# A minibinder at the surface of a bacterial deaminase-reductase

The starting design was a 94-residue minibinder that laid its third and fourth helices against a mostly helical patch of its target, a bifunctional deaminase-reductase C-terminal domain-containing protein from Gammaproteobacteria. All structures and binding outcomes here were computed, not measured.

Target sequence: MANLIYYLNMTLNGHYYHEDADVDQEHHEYALELLHGSEALILGRHTYDLFAAFWPEAATRKDLPKFMQYLAMELQSIPKRVVTTRPLELPWQNTEALKGPDTENTRQFLSGIHGNVVLFGSPALAASLADANLINEYQFLLEPFISTQGKQAFDDANVWQRLMLLDARRLNRDVMLLRYAPGP

Starting binder: MSEELRKELEELIEEKLDEFLEAYEEGDEEGMEEIPEETAKEVVEIGKKYGVELSFDELFVIFRKPKNLVEVAYGQEDFIVDFYVFVIERRFFN

In silico complex, binder last:
């Protein structure tokens, strides 16, 4: 059974998909390190659409900063699974669909893997997986903003959960990385 | 990391990547499984030479999956070497 890590950038007041995010070099380098240490990446359909609009093209761009080129290469090479009910119209290398919305297909995928699997973004999918007790670790990058826009993370969660702090560190000047696991 | 350590890592990783590419092209699955472990062990020894303790378990995670990288970046071996050095530096020296 894989160790499923949920990774999310959110504001201090818990919003994601906010327009004020200023994702810098350190955010990309951390994501790269996390992906390289992982066996697979799970995406929800919306996050897949956002990534597929940029990252496959970025993998061919030698004019980008080196950390972008490294992240693009990692994203292209990592086995990817997209939770969706629709066909994937823009095939990205090493990408396959997982039929959603229920969590059983994801559970079966995870059962065949030893090591880490990462879920990026997709808070609605993450809430369903959290409700099913499939998430082994939560990694939150807390961005130094009080957002007036965006969606609240975990609004779709239906199961109360206590979490245990595993680690807390400053990622850069104003961004905190928090790692949690499900509590007893 | 020091420039001397970086250069020695680059040379080792380049050599091991060449060995991996040969195993990959020949379909030598045993070689493809063994070379990442050998690379991690040798990087540990290079670290000791410079007074740096590098965890074998963490290095093995870094090196254990070269196949996908060589497939997506075929013909860009120098870039793959730079990538590995970057990941090592970020993990252990930052």
């Amino acid at each position: 059974m894989a160790n499923l890590i949920y990774y999310l950038n959110m504001t201090l007041n818990g919003h994601y998909y906010h327009e004020d995010a200023d994702v810098d070099q350190e955010h990309h380098e951390y994501a790269l390190e996390l992906l390289h240490g992982s066996e697979a990446l799970i995406l929800g359909r919306h996050t897949y659409d956002l990534f597929a609009a940029f990252w496959p093209e970025a993998a061919t761009r030698k004019d980008l900063p080196k950390f972008m080129q490294y992240l693009a290469m990692e994203l292209q090479s990592i086995p990817k699974r997209v939770v969706t009910t629709r066909p994937l119209e823009l095939p990205w290398q090493n990408t396959e669909a997982l039929k959603g919305p229920d969590t059983e297909n994801t559970r079966q995928f995870l059962s065949g893997i030893h090591g880490n699997v990462v879920l990026f973004g997709s808070p609605a999918l993450a809430a369903s997986l959290a409700d099913a007790n499939l998430i082994n670790e939560y990694q939150f990058l807390l961005e130094p903003f009080i957002s007036t826009q965006g969606k609240q993370a975990f609004d779709d969660a239906n199961v109360w959960q206590r979490l245990m702090l595993l680690d807390a560190r400053r990622l850069n000047r104003d961004v905190m990385l928090l790692r949690y696991a499900p509590g007893p | 990391m020091s420039e001397e350590l970086r250069k020695e890592l680059e040379e080792l990783i380049e050599e091991k990547l060449d060995e991996f590419l040969e195993a990959y092209e020949e379909g030598d699955e045993e070689g493809m499984e063994e070379i990442p472990e050998e690379t991690a062990k040798e990087v540990v020894e290079i670290g000791k030479k410079y007074g740096v303790e590098l965890s074998f378990d963490e290095l093995f995670v870094i090196f254990r999956k070269p196949k996908n990288l060589v497939e997506v970046a075929y013909g860009q071996e120098d870039f793959i070497v730079d990538f590995y050095v970057f990941v090592i530096e970020r993990r252990f020296f930052n």

Helix 3 of the binder ran past target residues His36 to Glu39 and on toward Met73 and Ser77. Helix 4 set phenylalanines against the target's Leu32, Tyr70 and Met73, then reached an acidic stretch around Glu29. Each variant was made from the best design so far, called the template, and compared with it.

## Helix 4 and the acidic stretch

The first variant was Pro66Leu + Arg90Ile. Binder Pro66 had no lasting target contact, while Arg90 formed salt bridges with the target's Glu26, Glu29 and Glu33 but sat near its Arg169. There was reason to expect that the pair made binding stronger, and it became the template. Leu66 stayed off the interface, and Ile90 rested against target Glu29 and Leu32. Nonpolar packing may have been worth more than the salt bridges, which compete with water.

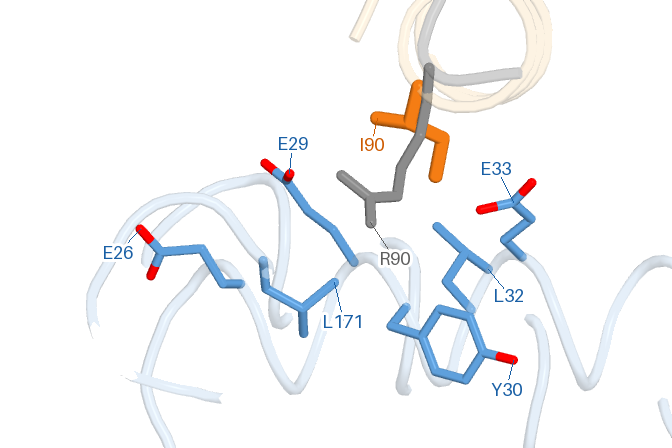
Arg90Ile near target Glu26, Glu29, Leu32 and Glu33, with the old side chain gray, the new one orange and target residues blue. These views use one predicted model apiece and draw its polar contacts as dashes; the discussion ignores those that don't recur across predictions.

Arg91Glu reversed the charge of a binder residue that formed a salt bridge with target Glu33. Predicted binding went down relative to the template. The new glutamate sat close to Glu33, so attraction had probably turned into repulsion.

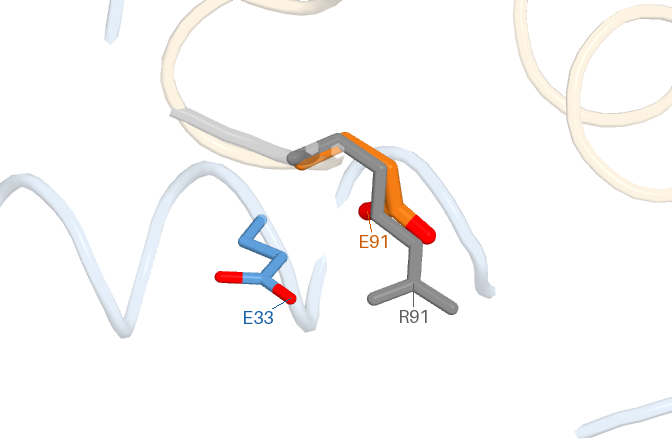
Arg91Glu beside target Glu33.

Val87Thr altered a binder valine nestled against target Leu32 and His36. The change appeared severely detrimental to modelled binding, and the binder could no longer be placed reliably. Threonine is nearly valine's shape but swaps a methyl for a hydroxyl, which suggests that this spot needs a nonpolar side chain.

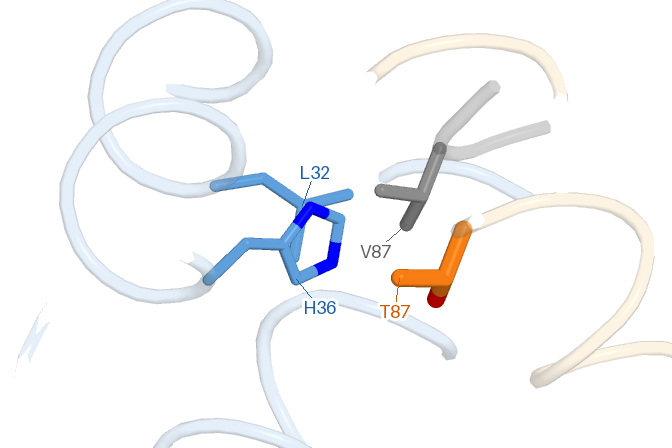
Val87Thr with target Leu32 and His36.

Arg91Gln put a neutral amide in place of the binder's salt bridge partner for target Glu33. The takeaway was that predicted binding held about steady, and the template stayed as it was. Gln91 only grazed Glu33. Apparently the salt bridge was dispensable, and avoiding a negative charge mattered more.

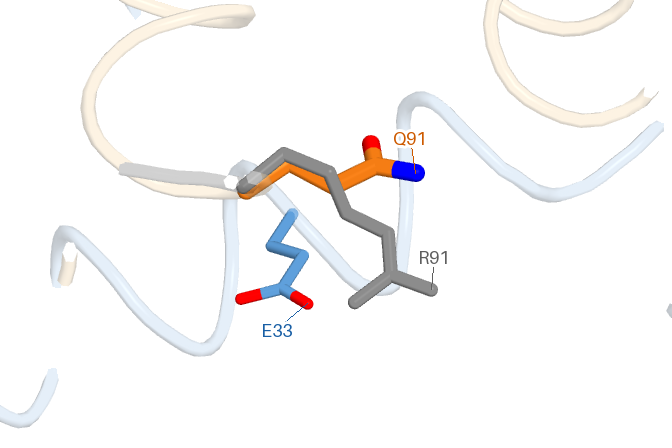
Arg91Gln beside target Glu33.

## Around the target's His36 and Ser77

Lys65His + Phe83Arg involved both interface helices. Binder Lys65 hydrogen-bonded to the backbone of target Leu35, His36 and Ser38 and paired with Glu74, while binder Phe83 lay against target Leu32, His36 and Tyr70. There was reason to expect much weaker binding from this variant, and no dependable binding arrangement emerged. Histidine lacks lysine's reach, and arginine brings charge to a largely nonpolar surface, so either could have been responsible.

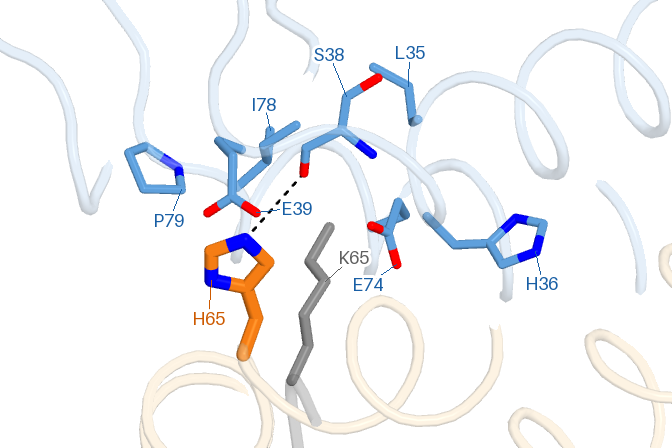
Lys65His among target Leu35, His36, Ser38 and Glu74.

Tyr84Phe removed the hydroxyl from a binder ring that just brushed target His36. Computed binding went up, and the change joined the template. Phe84 now settled against His36, although binder Val61 and Val87 lost contact with target Gly37 and Leu32, respectively. Without a hydroxyl to keep solvated, the ring could probably sit more snugly against the histidine.

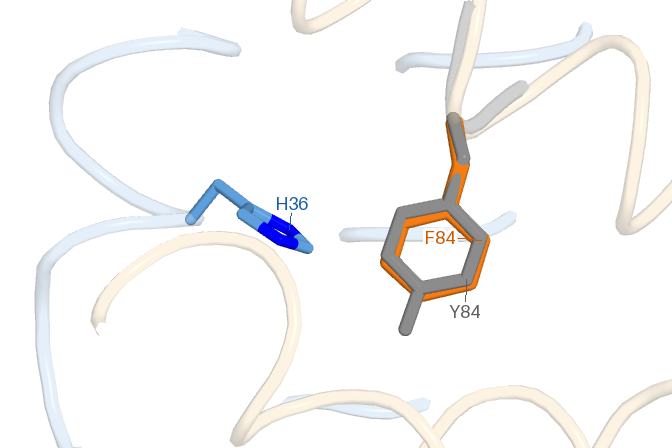
Tyr84Phe beside target His36.

Next came Asn68Leu + Arg91Asn. Binder Asn68 made only glancing contact with target Ser77, and Arg91 still paired with target Glu33. The combination appeared highly detrimental to predicted binding, leaving the binder's position uncertain. Since position 91 had tolerated glutamine, suspicion falls on Leu68, though the shorter asparagine at 91 cannot be cleared.

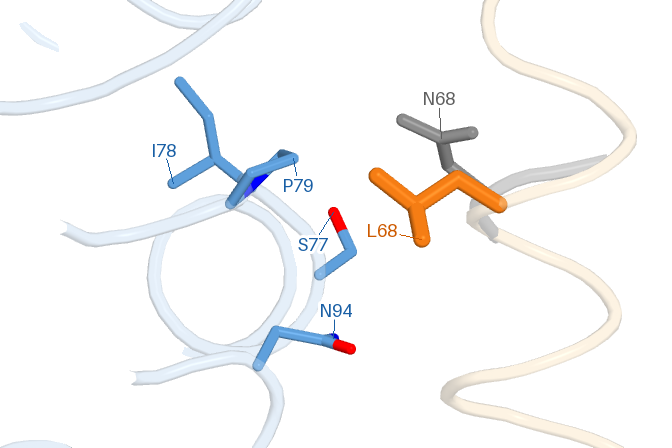
Asn68Leu, overlaid on the earlier design's pose, near target Ser77, Ile78, Pro79 and Asn94.

Ile62Thr + Asp82Gln changed a binder isoleucine that leaned on target His36 and made a backbone hydrogen bond to it, plus an aspartate at the fringe of target Tyr70. The takeaway was that modelled binding deteriorated. Thr62 still touched and hydrogen-bonded to His36, and Gln82 remained marginal. Contacts elsewhere were both gained and lost, offering no clear explanation.

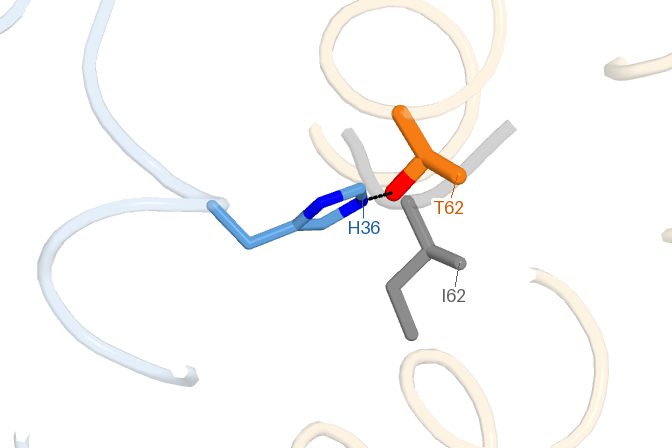
Ile62Thr beside target His36.

Ile62Val + Asn68Phe shortened the binder side chain on target His36 and enlarged the one skimming target Ser77. There was reason to expect that this made binding far weaker. No trustworthy pose was found. Both variants with a large hydrophobic residue at position 68 had now fared badly, hinting at limited room or a need for polarity, but neither isolated that change.

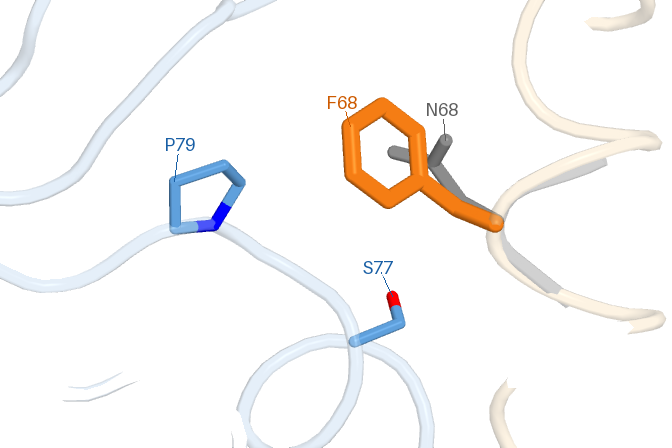
Asn68Phe, overlaid on the earlier design's pose, near target Ser77 and Pro79.

Lys65Leu + Leu69Met replaced the binder lysine that engaged the target's backbone and Glu74, along with a leucine lightly touching target His36, Met73 and Ser77. Predicted binding was sharply down, with no well-defined complex. A leucine side chain can supply neither hydrogen bonds nor a salt bridge, so losing Lys65 is the likelier cause, although Met69 may have contributed.

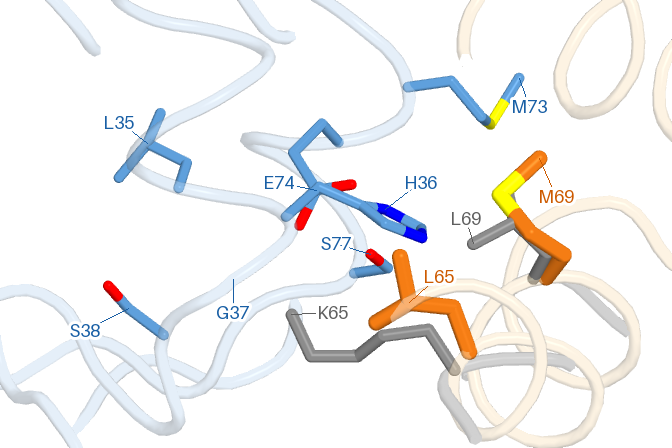
Lys65Leu + Leu69Met, overlaid on the earlier design's pose, with target Leu35, His36, Ser38, Met73, Glu74 and Ser77.

## Across the target's Tyr70 and Leu32 helices

In Phe79Tyr + Asp82Ala, the original binder ring covered target Gln69, Tyr70 and Met73, while the aspartate scarcely reached Tyr70. The pair appeared detrimental to computed binding. Tyr79 hydrogen-bonded to Gln69 and kept Tyr70 but no longer lay against Met73, and Ala82 stayed peripheral. The hydrogen bond may not have repaid the lost packing. Alternatively, binder Asp82 may have mattered indirectly, since both variants that replaced it fell behind.

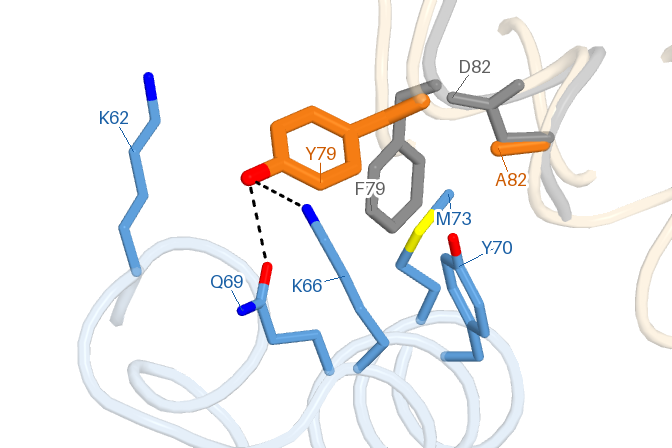
Phe79Tyr + Asp82Ala near target Gln69, Tyr70 and Met73.

Val72Leu + Ile90Leu exchanged one hydrophobic residue for another at each site. Binder Val72 sat against target Met73, Gln76 and Ser77, and binder Ile90 against target Glu29, Leu32 and Glu33. The takeaway was that predicted binding deteriorated greatly, and the binder lost its settled placement. Valine and isoleucine branch close to the backbone and leucine farther out, so shape probably mattered at one or both positions.

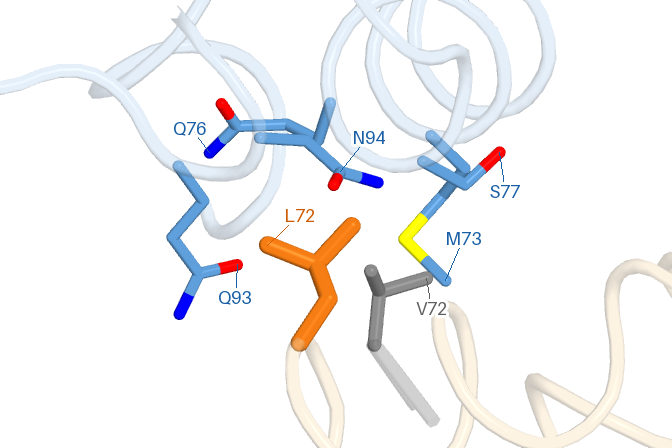
Val72Leu with target Met73, Gln76 and Ser77.

Gln76Ser + Phe86Glu altered a binder loop residue that grazed target Lys62 and Met73, and a ring lodged among target Glu29, Leu32, Phe67 and Tyr70. There was reason to expect much weaker binding, and the models gave no convincing complex. Glu86 is the likelier culprit, since it removed an aromatic ring and put negative charge near Glu29.

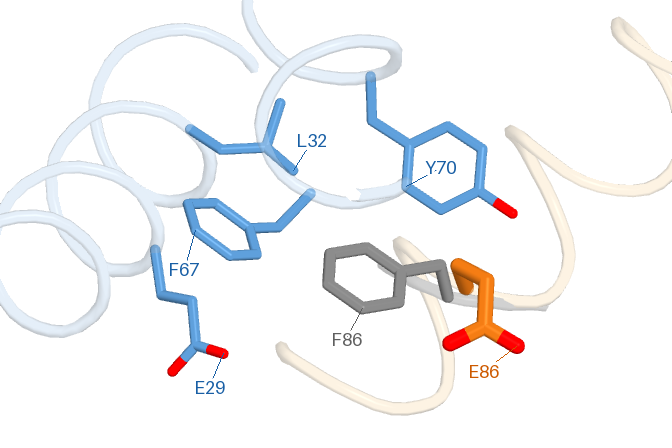
Phe86Glu among target Glu29, Leu32, Phe67 and Tyr70.

Ile90Arg restored the binder's original residue where isoleucine contacted target Glu29, Leu32 and Glu33. Modelled binding went down against the template. Arginine regained salt bridges to target Glu26, Glu29 and Glu33 but gave up Leu32. This single change isolated the preference for isoleucine, and suggested that compact nonpolar contact outweighed charge pairing here.

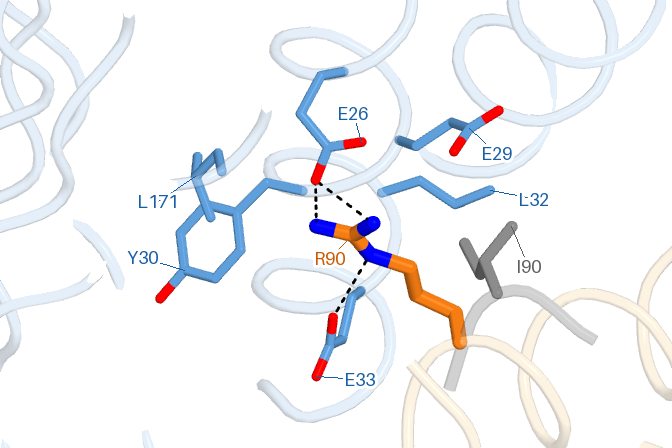
Ile90Arg near target Glu26, Glu29, Leu32 and Glu33.

Phe83Met + Phe86Tyr changed neighboring rings on helix 4. Binder Phe83 touched target Leu32, His36, Tyr70 and Glu74, and Phe86 touched target Glu29, Leu32, Phe67 and Tyr70. The pair appeared beneficial to predicted binding, and both changes entered the template. Met83 lay along target Tyr70, Met73 and Glu74, while Tyr86 kept the ring's contacts and added a hydrogen bond to Glu29. Binder Val61 and Val87 also recovered their lost contacts. The new bond, methionine's flexibility or both could explain the gain.

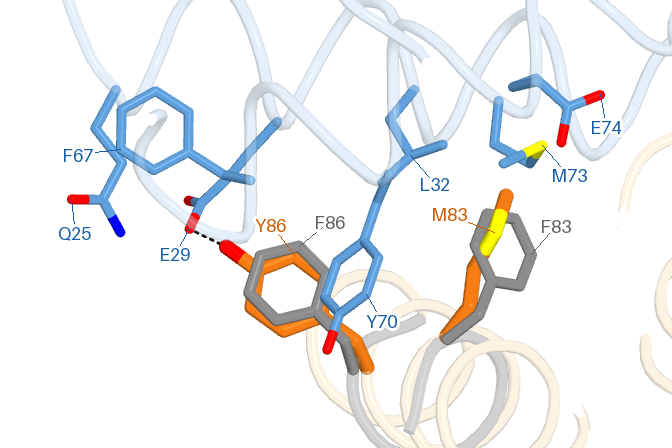
Phe83Met + Phe86Tyr with target Glu29, Leu32, Phe67, Tyr70, Met73 and Glu74.

Ile90Arg was then tried on this template, where binder Ile90 still met target Glu29, Leu32 and Glu33. The takeaway was that computed binding deteriorated again. Arg90 formed salt bridges with Glu29 and Glu33 but missed Leu32, and binder Tyr86 slipped away from target Phe67. Once more, charge pairing seemed a poor trade for packing.

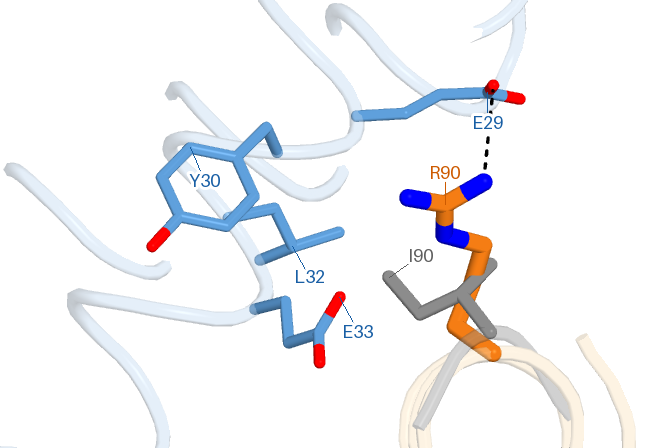
Ile90Arg near target Glu29, Tyr30, Leu32 and Glu33.

Val72Ile + Tyr86Glu enlarged the binder valine against target Met73, Gln76 and Ser77, and replaced the ring that hydrogen-bonded to target Glu29. There was reason to expect that this made binding far weaker. Ile72 kept valine's partners. Glu86 still touched target Phe67 and Tyr70, but lost Leu32 and faced the like charge of Glu29. That points to the glutamate, as in the earlier variant carrying it, although it was never tested alone.

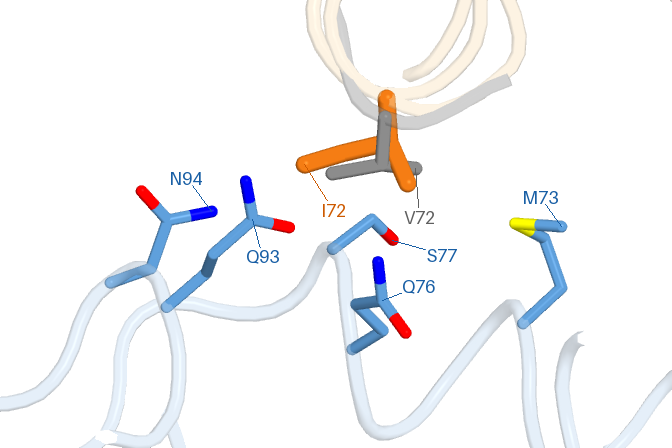
Val72Ile with target Met73, Gln76 and Ser77.

## Helix 3 and the loop after target His36

Ile62Pro + Arg64Asn replaced the binder isoleucine on target His36 and the arginine that formed a salt bridge with target Glu39. Predicted binding went up, and both changes were kept. Pro62 stayed against His36 without the backbone hydrogen bond, and Asn64 had no persistent partner. Binder Val61 and Asn68 gained contact with target Ser38 and Ser77, respectively, while some packing elsewhere was lost. Helix 3 may have reseated a little, but the contacts do not clearly explain the gain.

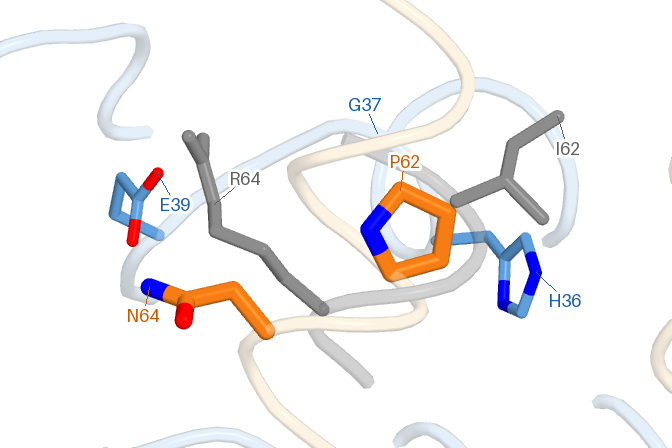
Ile62Pro + Arg64Asn near target His36, Gly37 and Glu39.

## The whole interface

That variant was the best overall, with a confidently modelled interface and far better predicted binding than the start. It carried Ile62Pro + Arg64Asn + Pro66Leu + Phe83Met + Tyr84Phe + Phe86Tyr + Arg90Ile.

Final binder: MSEELRKELEELIEEKLDEFLEAYEEGDEEGMEEIPEETAKEVVEIGKKYGVELSFDELFVPFNKLKNLVEVAYGQEDFIVDMFVYVIEIRFFN

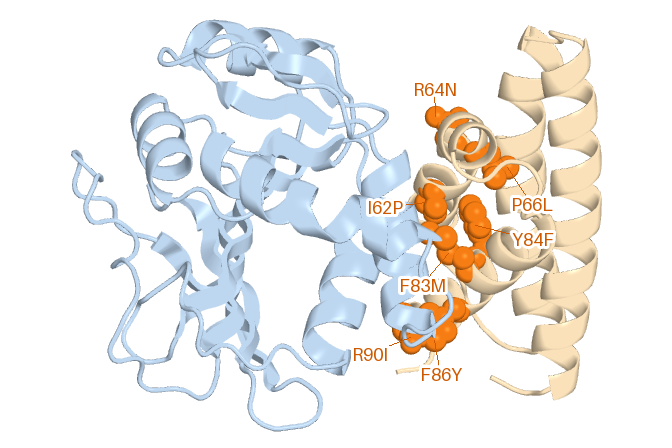
The final complex, with the target pale blue, the binder pale orange and side chains that differ from the start as orange spheres.

For this target, the predictions favor a largely nonpolar face on binder helix 4. Single changes support Phe84 against target His36, Val87 against target Leu32 and His36, and Ile90 beside target Glu29. Paired changes suggest a phenylalanine at 79 and a flexible methionine at 83 over target Tyr70 and Met73, with a tyrosine at 86 that both covers nonpolar surface and hydrogen-bonds to target Glu29.

On helix 3, where all the evidence comes from pairs, the predictions favor a lysine at 65 to engage the target's backbone around His36 and its Glu74. Compact residues suit the positions around it: proline at 62, asparagine at 68 and valine at 72.

They argue against acidic residues at binder positions 86 and 91, a polar one at 87 and arginine at 90, and more tentatively against charge at 83 or bulky hydrophobic residues at 68. Although the target offers plenty of glutamates, salt bridges from positions 64, 90 and 91 all looked dispensable. The predictions favor well-fitted packing, backed by precisely placed polar contacts.